# Designing a nanobody against sigma-70 region 2

The target is sigma-70 region 2 from Sphingobacterium nematocida.

Target sequence: MIVKTNMPTTIDTYWDKFLNGDKFAFEQIYRSLVPQLYEYGMRHYKDETLVRDAIQDVFVKFWESRAKLKNITSPKHYLLVAMKKRP

Starting nanobody, numbered sequentially along its chain: QVQLQESGGGLVQPGGSLRLSCAASGSISSIDSMGWYRQAPGKQREPVAISLLGRLLFYAEPVKGRFTISRDNAQNKVYLQMNSLKPEDTAVYYCWLGPFPSPVESWGQGTQVTVSS

Structure prediction before any mutation:
Amino acid sequence: MIVKTNMPTTIDTYWDKFLNGDKFAFEQIYRSLVPQLYEYGMRHYKDETLVRDAIQDVFVKFWESRAKLKNITSPKHYLLVAMKKRP
Amino acid sequence: QVQLQESGGGLVQPGGSLRLSCAASGSISSIDSMGWYRQAPGKQREPVAISLLGRLLFYAEPVKGRFTISRDNAQNKVYLQMNSLKPEDTAVYYCWLGPFPSPVESWGQGTQVTVSS
Repeated sequence: MIVKTNMPTTIDTYWDKFLNGDKFAFEQIYRSLVPQLYEYGMRHYKDETLVRDAIQDVFVKFWESRAKLKNITSPKHYLLVAMKKRP
Repeated sequence: QVQLQESGGGLVQPGGSLRLSCAASGSISSIDSMGWYRQAPGKQREPVAISLLGRLLFYAEPVKGRFTISRDNAQNKVYLQMNSLKPEDTAVYYCWLGPFPSPVESWGQGTQVTVSS
């Protein structure tokens, strides 16, 4: 029987500090999520310039809106949804 | 893969100034995250000044008001202007490029800054 354990992710480690305005916690979360958002964006936009713009926009808004994010369960999913909603 | 090379380190007296430069071997975008970290002997590498997403400027508390990060995207360079240097600023300074557009972040080899009488 294989026992799975839930290891803290970078996001789990830095989440509370991020919510409280810790800029370097935000940088850690950004670093852990950007590759995944880039992969998603290239599938959907098929244009690297649009992907770069989308990622910048959603992460800047993520930082600015951090006070509203204390109850979300998946920051990755939240950001992916934000990318989908862009025109 | 972008290669990063720092320059401008050296020995300086307390109260002096240095300007670090970081040259990138490939194109960098105005929205790429870049910055400077430092590591003093026996300590962990720590962030100093980060330009995140090309828009958000973060400085470590000990350097606020004394250090300024800037970038020249046309020349693929990042700078750190260090004023009012203190002995506590003595460290190897590393240029950093975040994991965008590539999924792999890049680090320079480091440049020594020594602040002493």

All structures and binding outcomes here were computed, and none was measured.

## The loops facing target Tyr30 and Pro35

The first mutant combined Ser33Arg and Leu52Trp in the binder. Ser33 had hydrogen-bonded to target Tyr30, while Leu52 lay against Phe26, Glu27 and Tyr30. Predicted binding stayed about level with the template, the best design so far, which was retained. Arg33 formed a salt bridge with target Glu27, and Trp52 reached Phe59 and Val60. Lost hydrogen bonds elsewhere and Arg33's closeness to the positive target Arg31 may have offset these gains.

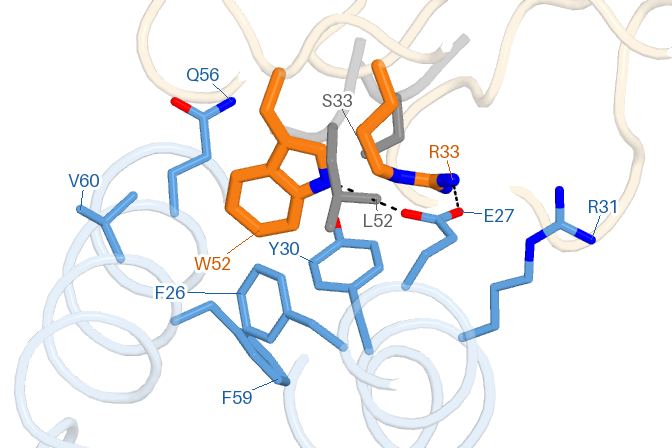
Leu52Trp and Ser33Arg near target Phe26, Glu27, Tyr30 and Arg31, with old side chains gray, new ones orange and target residues blue. Here and below, any dashes link polar atoms that lie close in one sampled model; the text goes by what most predictions agree on, which may be fewer bonds.

Pro103Val replaced a CDR3 proline that grazed target Pro35. The complex was predicted to form about as readily, so the template stood. Valine rested against target Pro35 and Tyr38, but this extra nonpolar contact apparently counted for little.

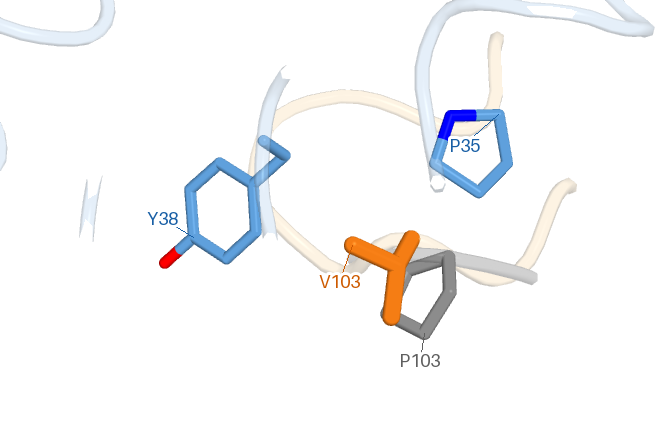
Pro103Val beside target Pro35 and Tyr38.

## CDR2 and the target's aromatic patch

Tyr59Glu altered a binder residue that only brushed target Phe24. The modelled affinity trailed the template's by far, and the substitution was dropped. No reliable pose emerged. So slight a contact cannot explain this; the ring may instead have supported the nanobody's own structure.

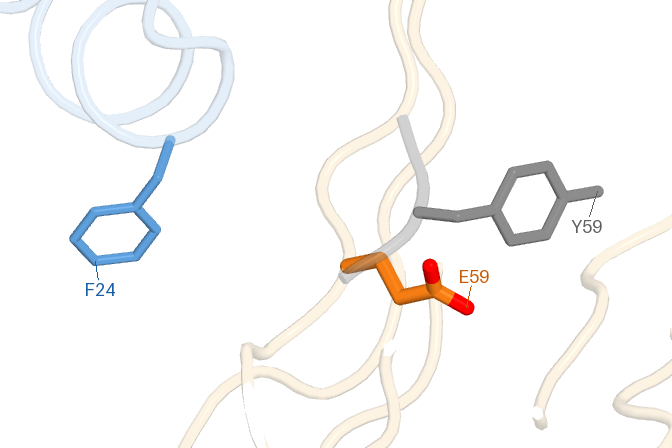
Tyr59Glu near target Phe24.

Leu52Gly and Pro103Phe came together, changing the leucine against target Phe26, Glu27 and Tyr30 and the proline near Pro35. Predicted affinity decreased sharply, and neither was kept. The binder could not be placed with confidence. Glycine plausibly left a hydrophobic gap, though the bulky phenylalanine could also have been responsible.

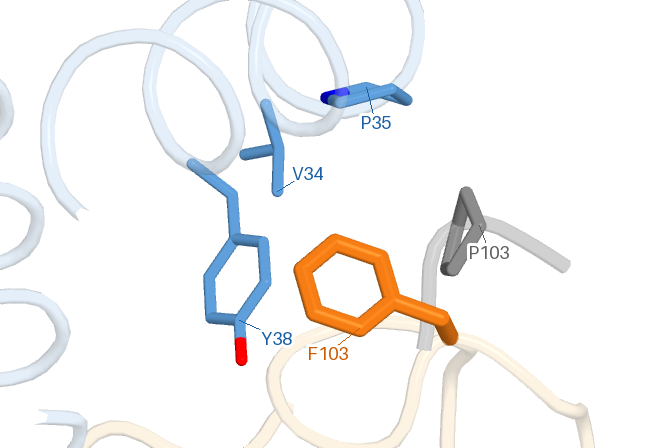
Pro103Phe near target Val34, Pro35 and Tyr38.

Tyr59Trp revisited the binder tyrosine at the edge of target Phe24. Computed binding stayed roughly put, as did the template. Tryptophan likewise only skimmed Phe24. Its tolerance, unlike glutamate's, suggested that this position suited an aromatic ring.

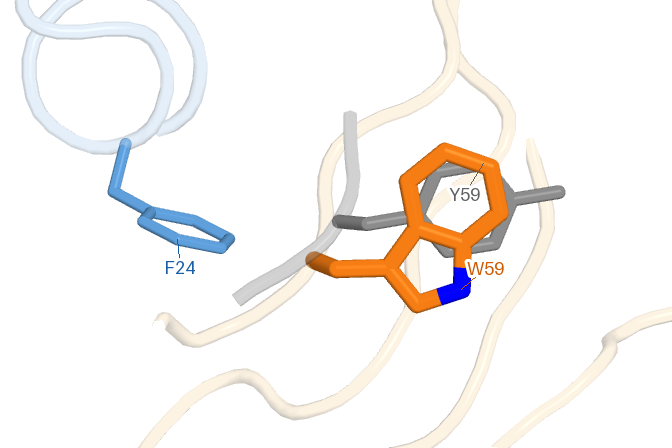
Tyr59Trp near target Phe24.

The next mutant paired Leu53Tyr with Phe58Tyr. Binder Leu53 had nestled against target Phe26, Tyr30, Gln56 and Phe59, and binder Phe58 against Lys23, Phe24 and Phe26. The complex was expected to form less readily, and both were discarded. No dependable pose was found. A larger, more polar residue may have crowded the site at 53, but the substitutions were not separated.

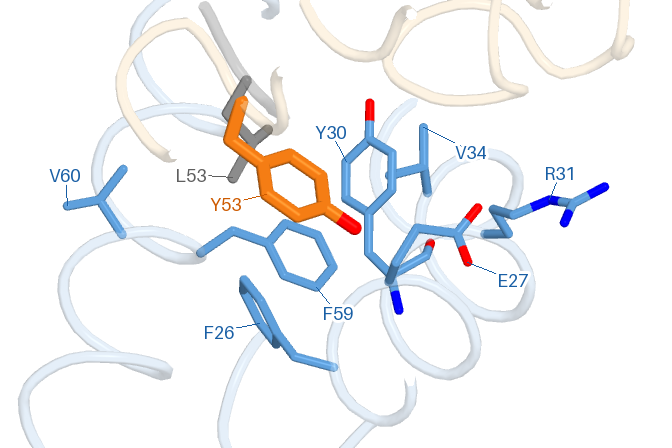
Leu53Tyr, laid onto the earlier design's pose, among target Phe26, Tyr30, Phe59 and Val60.

Leu56Phe enlarged a binder side chain touching target Phe26 and Trp63. Its predicted affinity exceeded the template's, and this mutant became the new template. Phenylalanine kept both neighbors and also reached target Val60. A broad, nonpolar ring probably covered this aromatic surface more fully than leucine had.

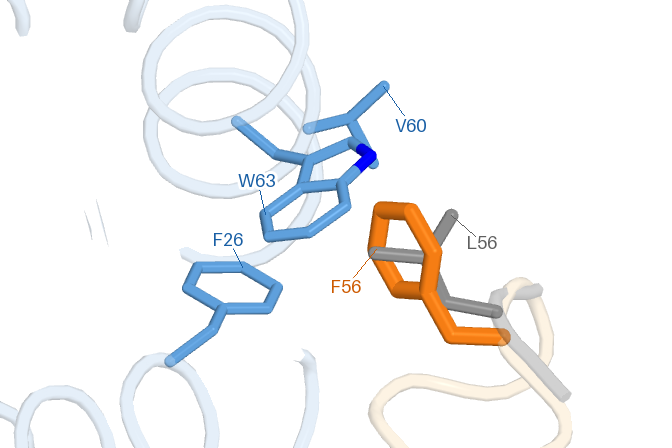
Leu56Phe against target Phe26, Val60 and Trp63.

## CDR1 and the base of CDR3

Ser33Ala removed the binder hydroxyl that bonded to target Tyr30. Modelled affinity held about steady, leaving the template unchanged. Alanine still leaned on Tyr30, so the hydrogen bond seemed dispensable.

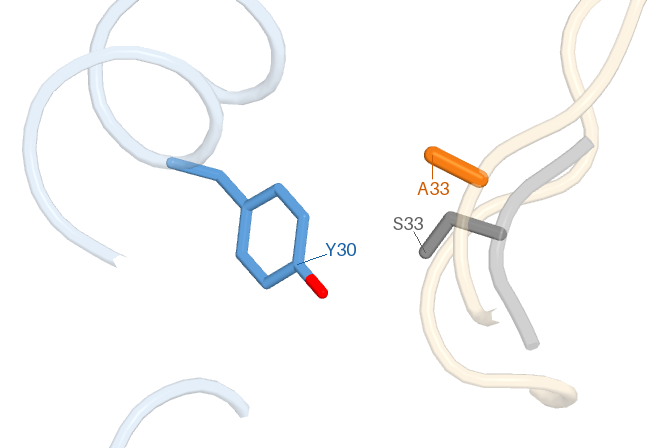
Ser33Ala beside target Tyr30.

Ile31Leu and Trp96Arg were made together. Binder Ile31 had touched target Arg52 and Gln56, and binder Trp96 had rested on target Arg31. Predicted binding went up, and both were carried forward. Leu31 contacted target Tyr38, Arg52 and Ile55 and made a backbone hydrogen bond to Tyr30, while binder Ser33 switched its bond to Glu27. Arg96 sat against the like-charged target Arg31. A better-seated CDR1 may have outweighed that repulsion, although neither substitution was tested alone.

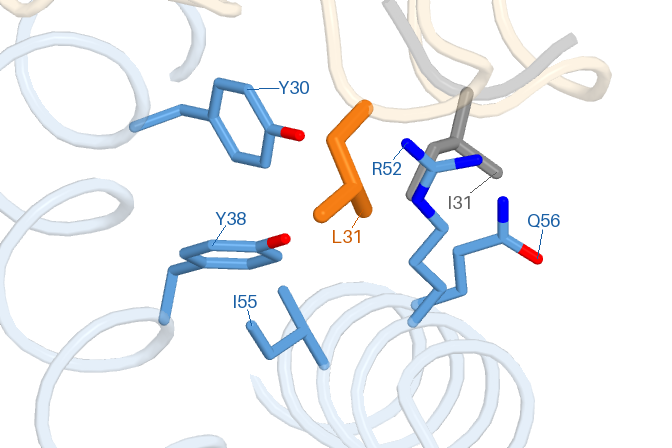
Ile31Leu, with the old binder laid onto the new pose, near target Tyr30, Tyr38, Arg52, Ile55 and Gln56.

## CDR3, CDR2 and the helices around target Arg31

Pro99Glu replaced a binder proline lying on target Val34 and Pro35. The complex was predicted to form far less readily, so proline stayed. Glutamate found no lasting contact, and binder Leu31 and Ser33 lost their hydrogen bonds to the target. A flexible, charged residue probably suited neither the nonpolar surface nor the loop's shape.

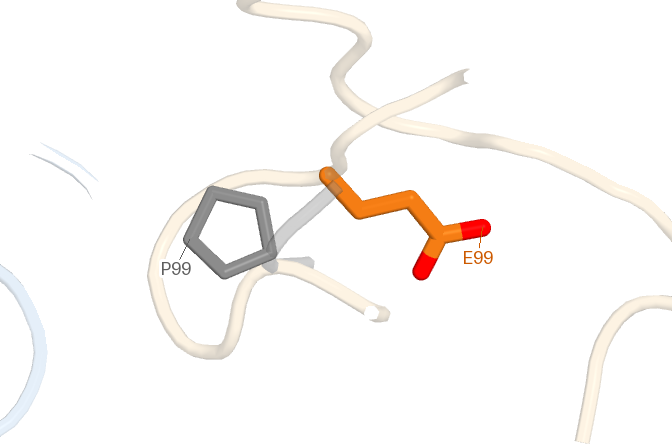
Pro99Glu, with the old binder laid onto the new pose and no target residue close enough to draw.

Gly98Pro changed a binder glycine in marginal contact with target Arg31. Its computed affinity fell short of the template's, and it was set aside. Proline hardly engaged Arg31 either. Hydrogen bonds appeared elsewhere, but binder Leu31 lost its bond to target Tyr30. Proline's restricted backbone may have shifted the loops.

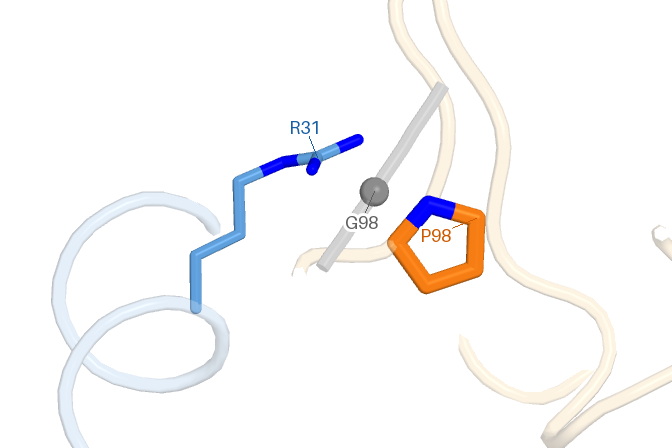
Gly98Pro near target Arg31.

Glu105Asp shortened a binder acid that then made only glancing contact with target Arg31. Predicted affinity hardly moved, and glutamate was retained. Aspartate formed a salt bridge with Arg31, but such pairs often gain little where water competes for the charges.

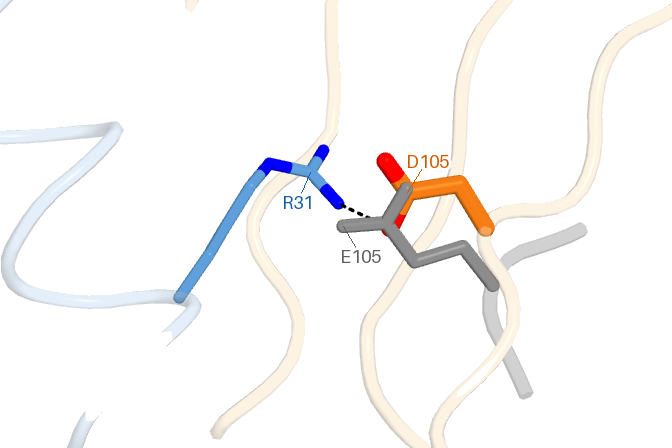
Glu105Asp beside target Arg31.

Leu52Arg with Tyr59Leu changed the binder leucine against target Phe26, Glu27 and Tyr30 and the tyrosine near Phe24. Modelled binding went down steeply, and the template remained. The pose became unreliable. Burying a charge at 52 or losing the ring at 59 could each have caused this, consistent with the earlier mutants.

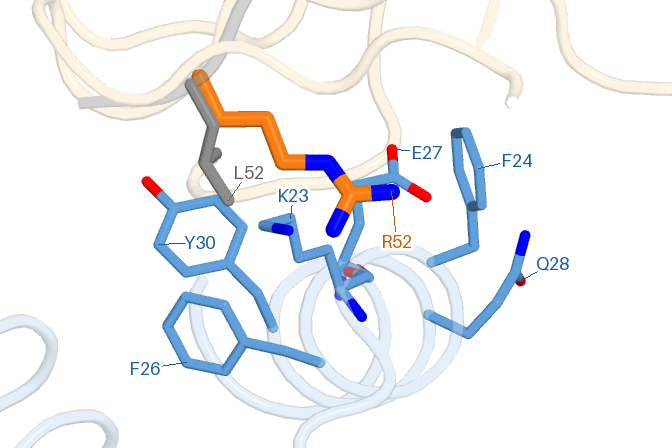
Leu52Arg, laid onto the earlier design's pose, near target Phe24, Phe26, Glu27 and Tyr30.

Arg96Tyr replaced the binder arginine pressed against target Arg31. The complex was expected to form far more readily, and this mutant became the template. Tyr96 hydrogen-bonded to both target Glu27 and Arg31. The substitution likely relieved charge repulsion while supplying a hydroxyl that, as both donor and acceptor, suited these oppositely charged neighbors.

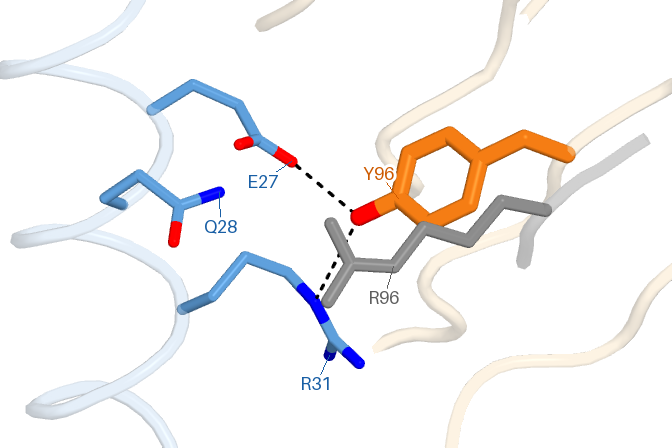
Arg96Tyr near target Glu27, Gln28 and Arg31.

Phe58Ala trimmed a binder ring that now touched target Lys23 and Phe24. The predicted affinity roughly equalled the template's, and phenylalanine was kept. Alanine still reached both residues, suggesting that the ring added little in this design.

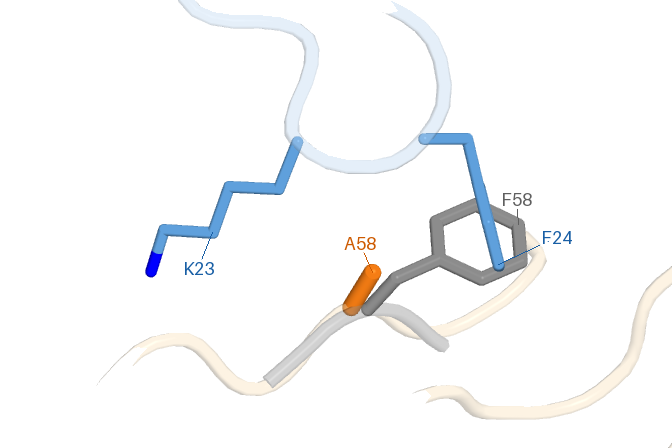
Phe58Ala beside target Lys23 and Phe24.

Tyr96Arg and Gly98Ser altered the binder tyrosine bonded to target Glu27 and Arg31 and the glycine grazing Arg31. Computed affinity decreased greatly, and neither was adopted. Arg96 formed a salt bridge with Glu27 and Ser98 hydrogen-bonded to Arg31, but like charges were adjacent again. The previous comparison at 96 pointed to arginine as the likely cause, without clearing serine.

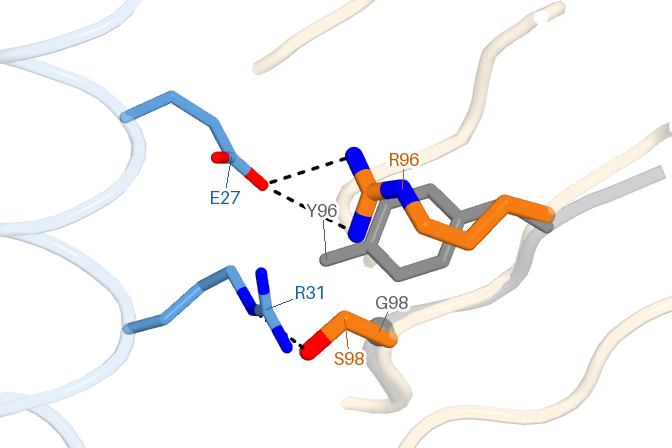
Tyr96Arg and Gly98Ser near target Glu27 and Arg31.

Ser102Gly changed a binder residue whose backbone hydrogen-bonded to target Arg31. Predicted binding went down, so serine remained. Glycine held no stable contact, and binder Pro103 came away from target Pro35. Because the lost bond came from the backbone, added loop flexibility was a plausible explanation.

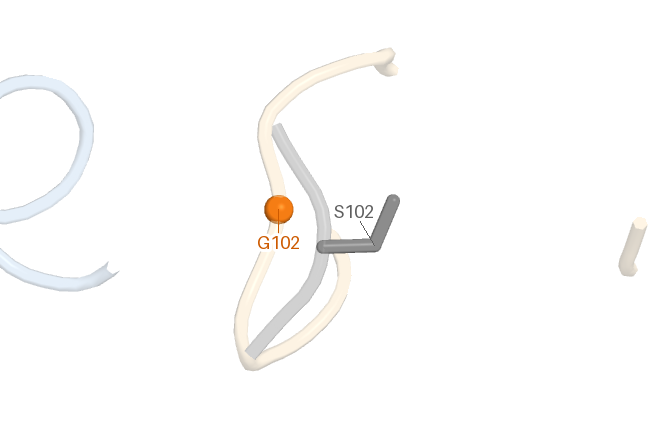
Ser102Gly, with no target residue close enough to draw.

Tyr96Trp put the starting residue back in place of the tyrosine bridging target Glu27 and Arg31. The complex was predicted to form much less readily, and tyrosine stayed. Tryptophan lay against both residues without hydrogen-bonding to either, and binder Arg55 lost its salt bridge with target Glu64. Tyrosine's advantage therefore seemed to lie in its hydroxyl, beyond aromatic bulk.

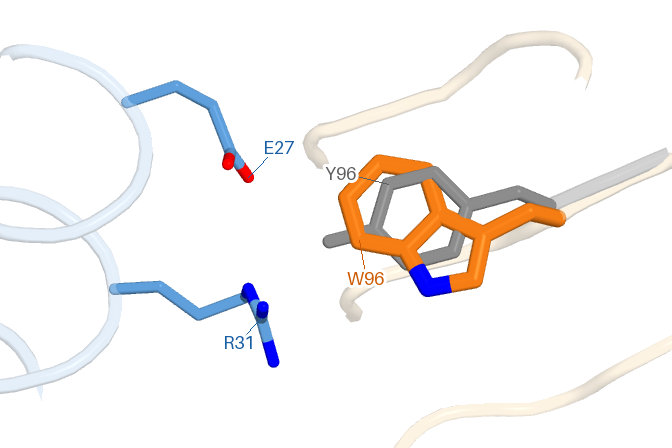
Tyr96Trp against target Glu27 and Arg31.

## The interface as a whole

The best design carried Ile31Leu, Leu56Phe and Trp96Tyr. It had a confidently modelled interface and was predicted to bind far better than the starting nanobody.

Final sequence: QVQLQESGGGLVQPGGSLRLSCAASGSISSLDSMGWYRQAPGKQREPVAISLLGRFLFYAEPVKGRFTISRDNAQNKVYLQMNSLKPEDTAVYYCYLGPFPSPVESWGQGTQVTVSS

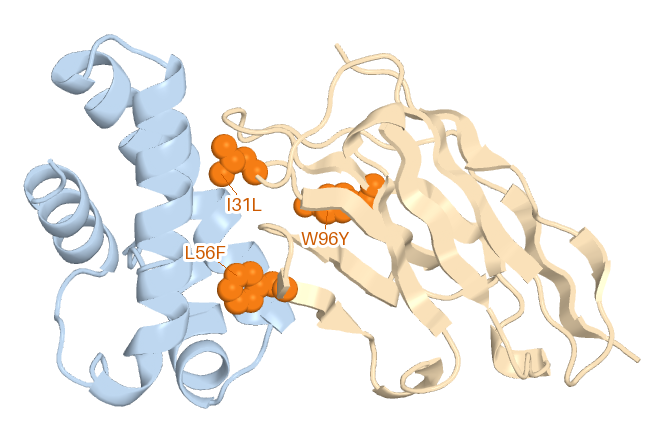
The final complex, with the target pale blue, the binder pale orange and side chains that differ from the start as orange spheres.

The predictions favored a neutral hydrogen-bonding partner for target Glu27 and Arg31, with tyrosine at binder position 96 clearly ahead of arginine or tryptophan. Against the target patch of Phe26, Tyr30, Val60 and Trp63, they favored hydrophobic CDR2 side chains: phenylalanine at 56, with leucines retained at 52 and 53. Binder Leu31, adopted only as part of a pair, and the unvaried Phe100 covered the region around target Arg52.

The predictions also favored keeping binder Gly98, Pro99 and Ser102, probably for the shape of CDR3, and an aromatic ring at 59. Binder positions 33, 58, 103 and 105 each tolerated some change. They argued against positive charge beside target Arg31, glutamate at binder 59 or 99 and, less certainly, glycine or arginine at binder 52.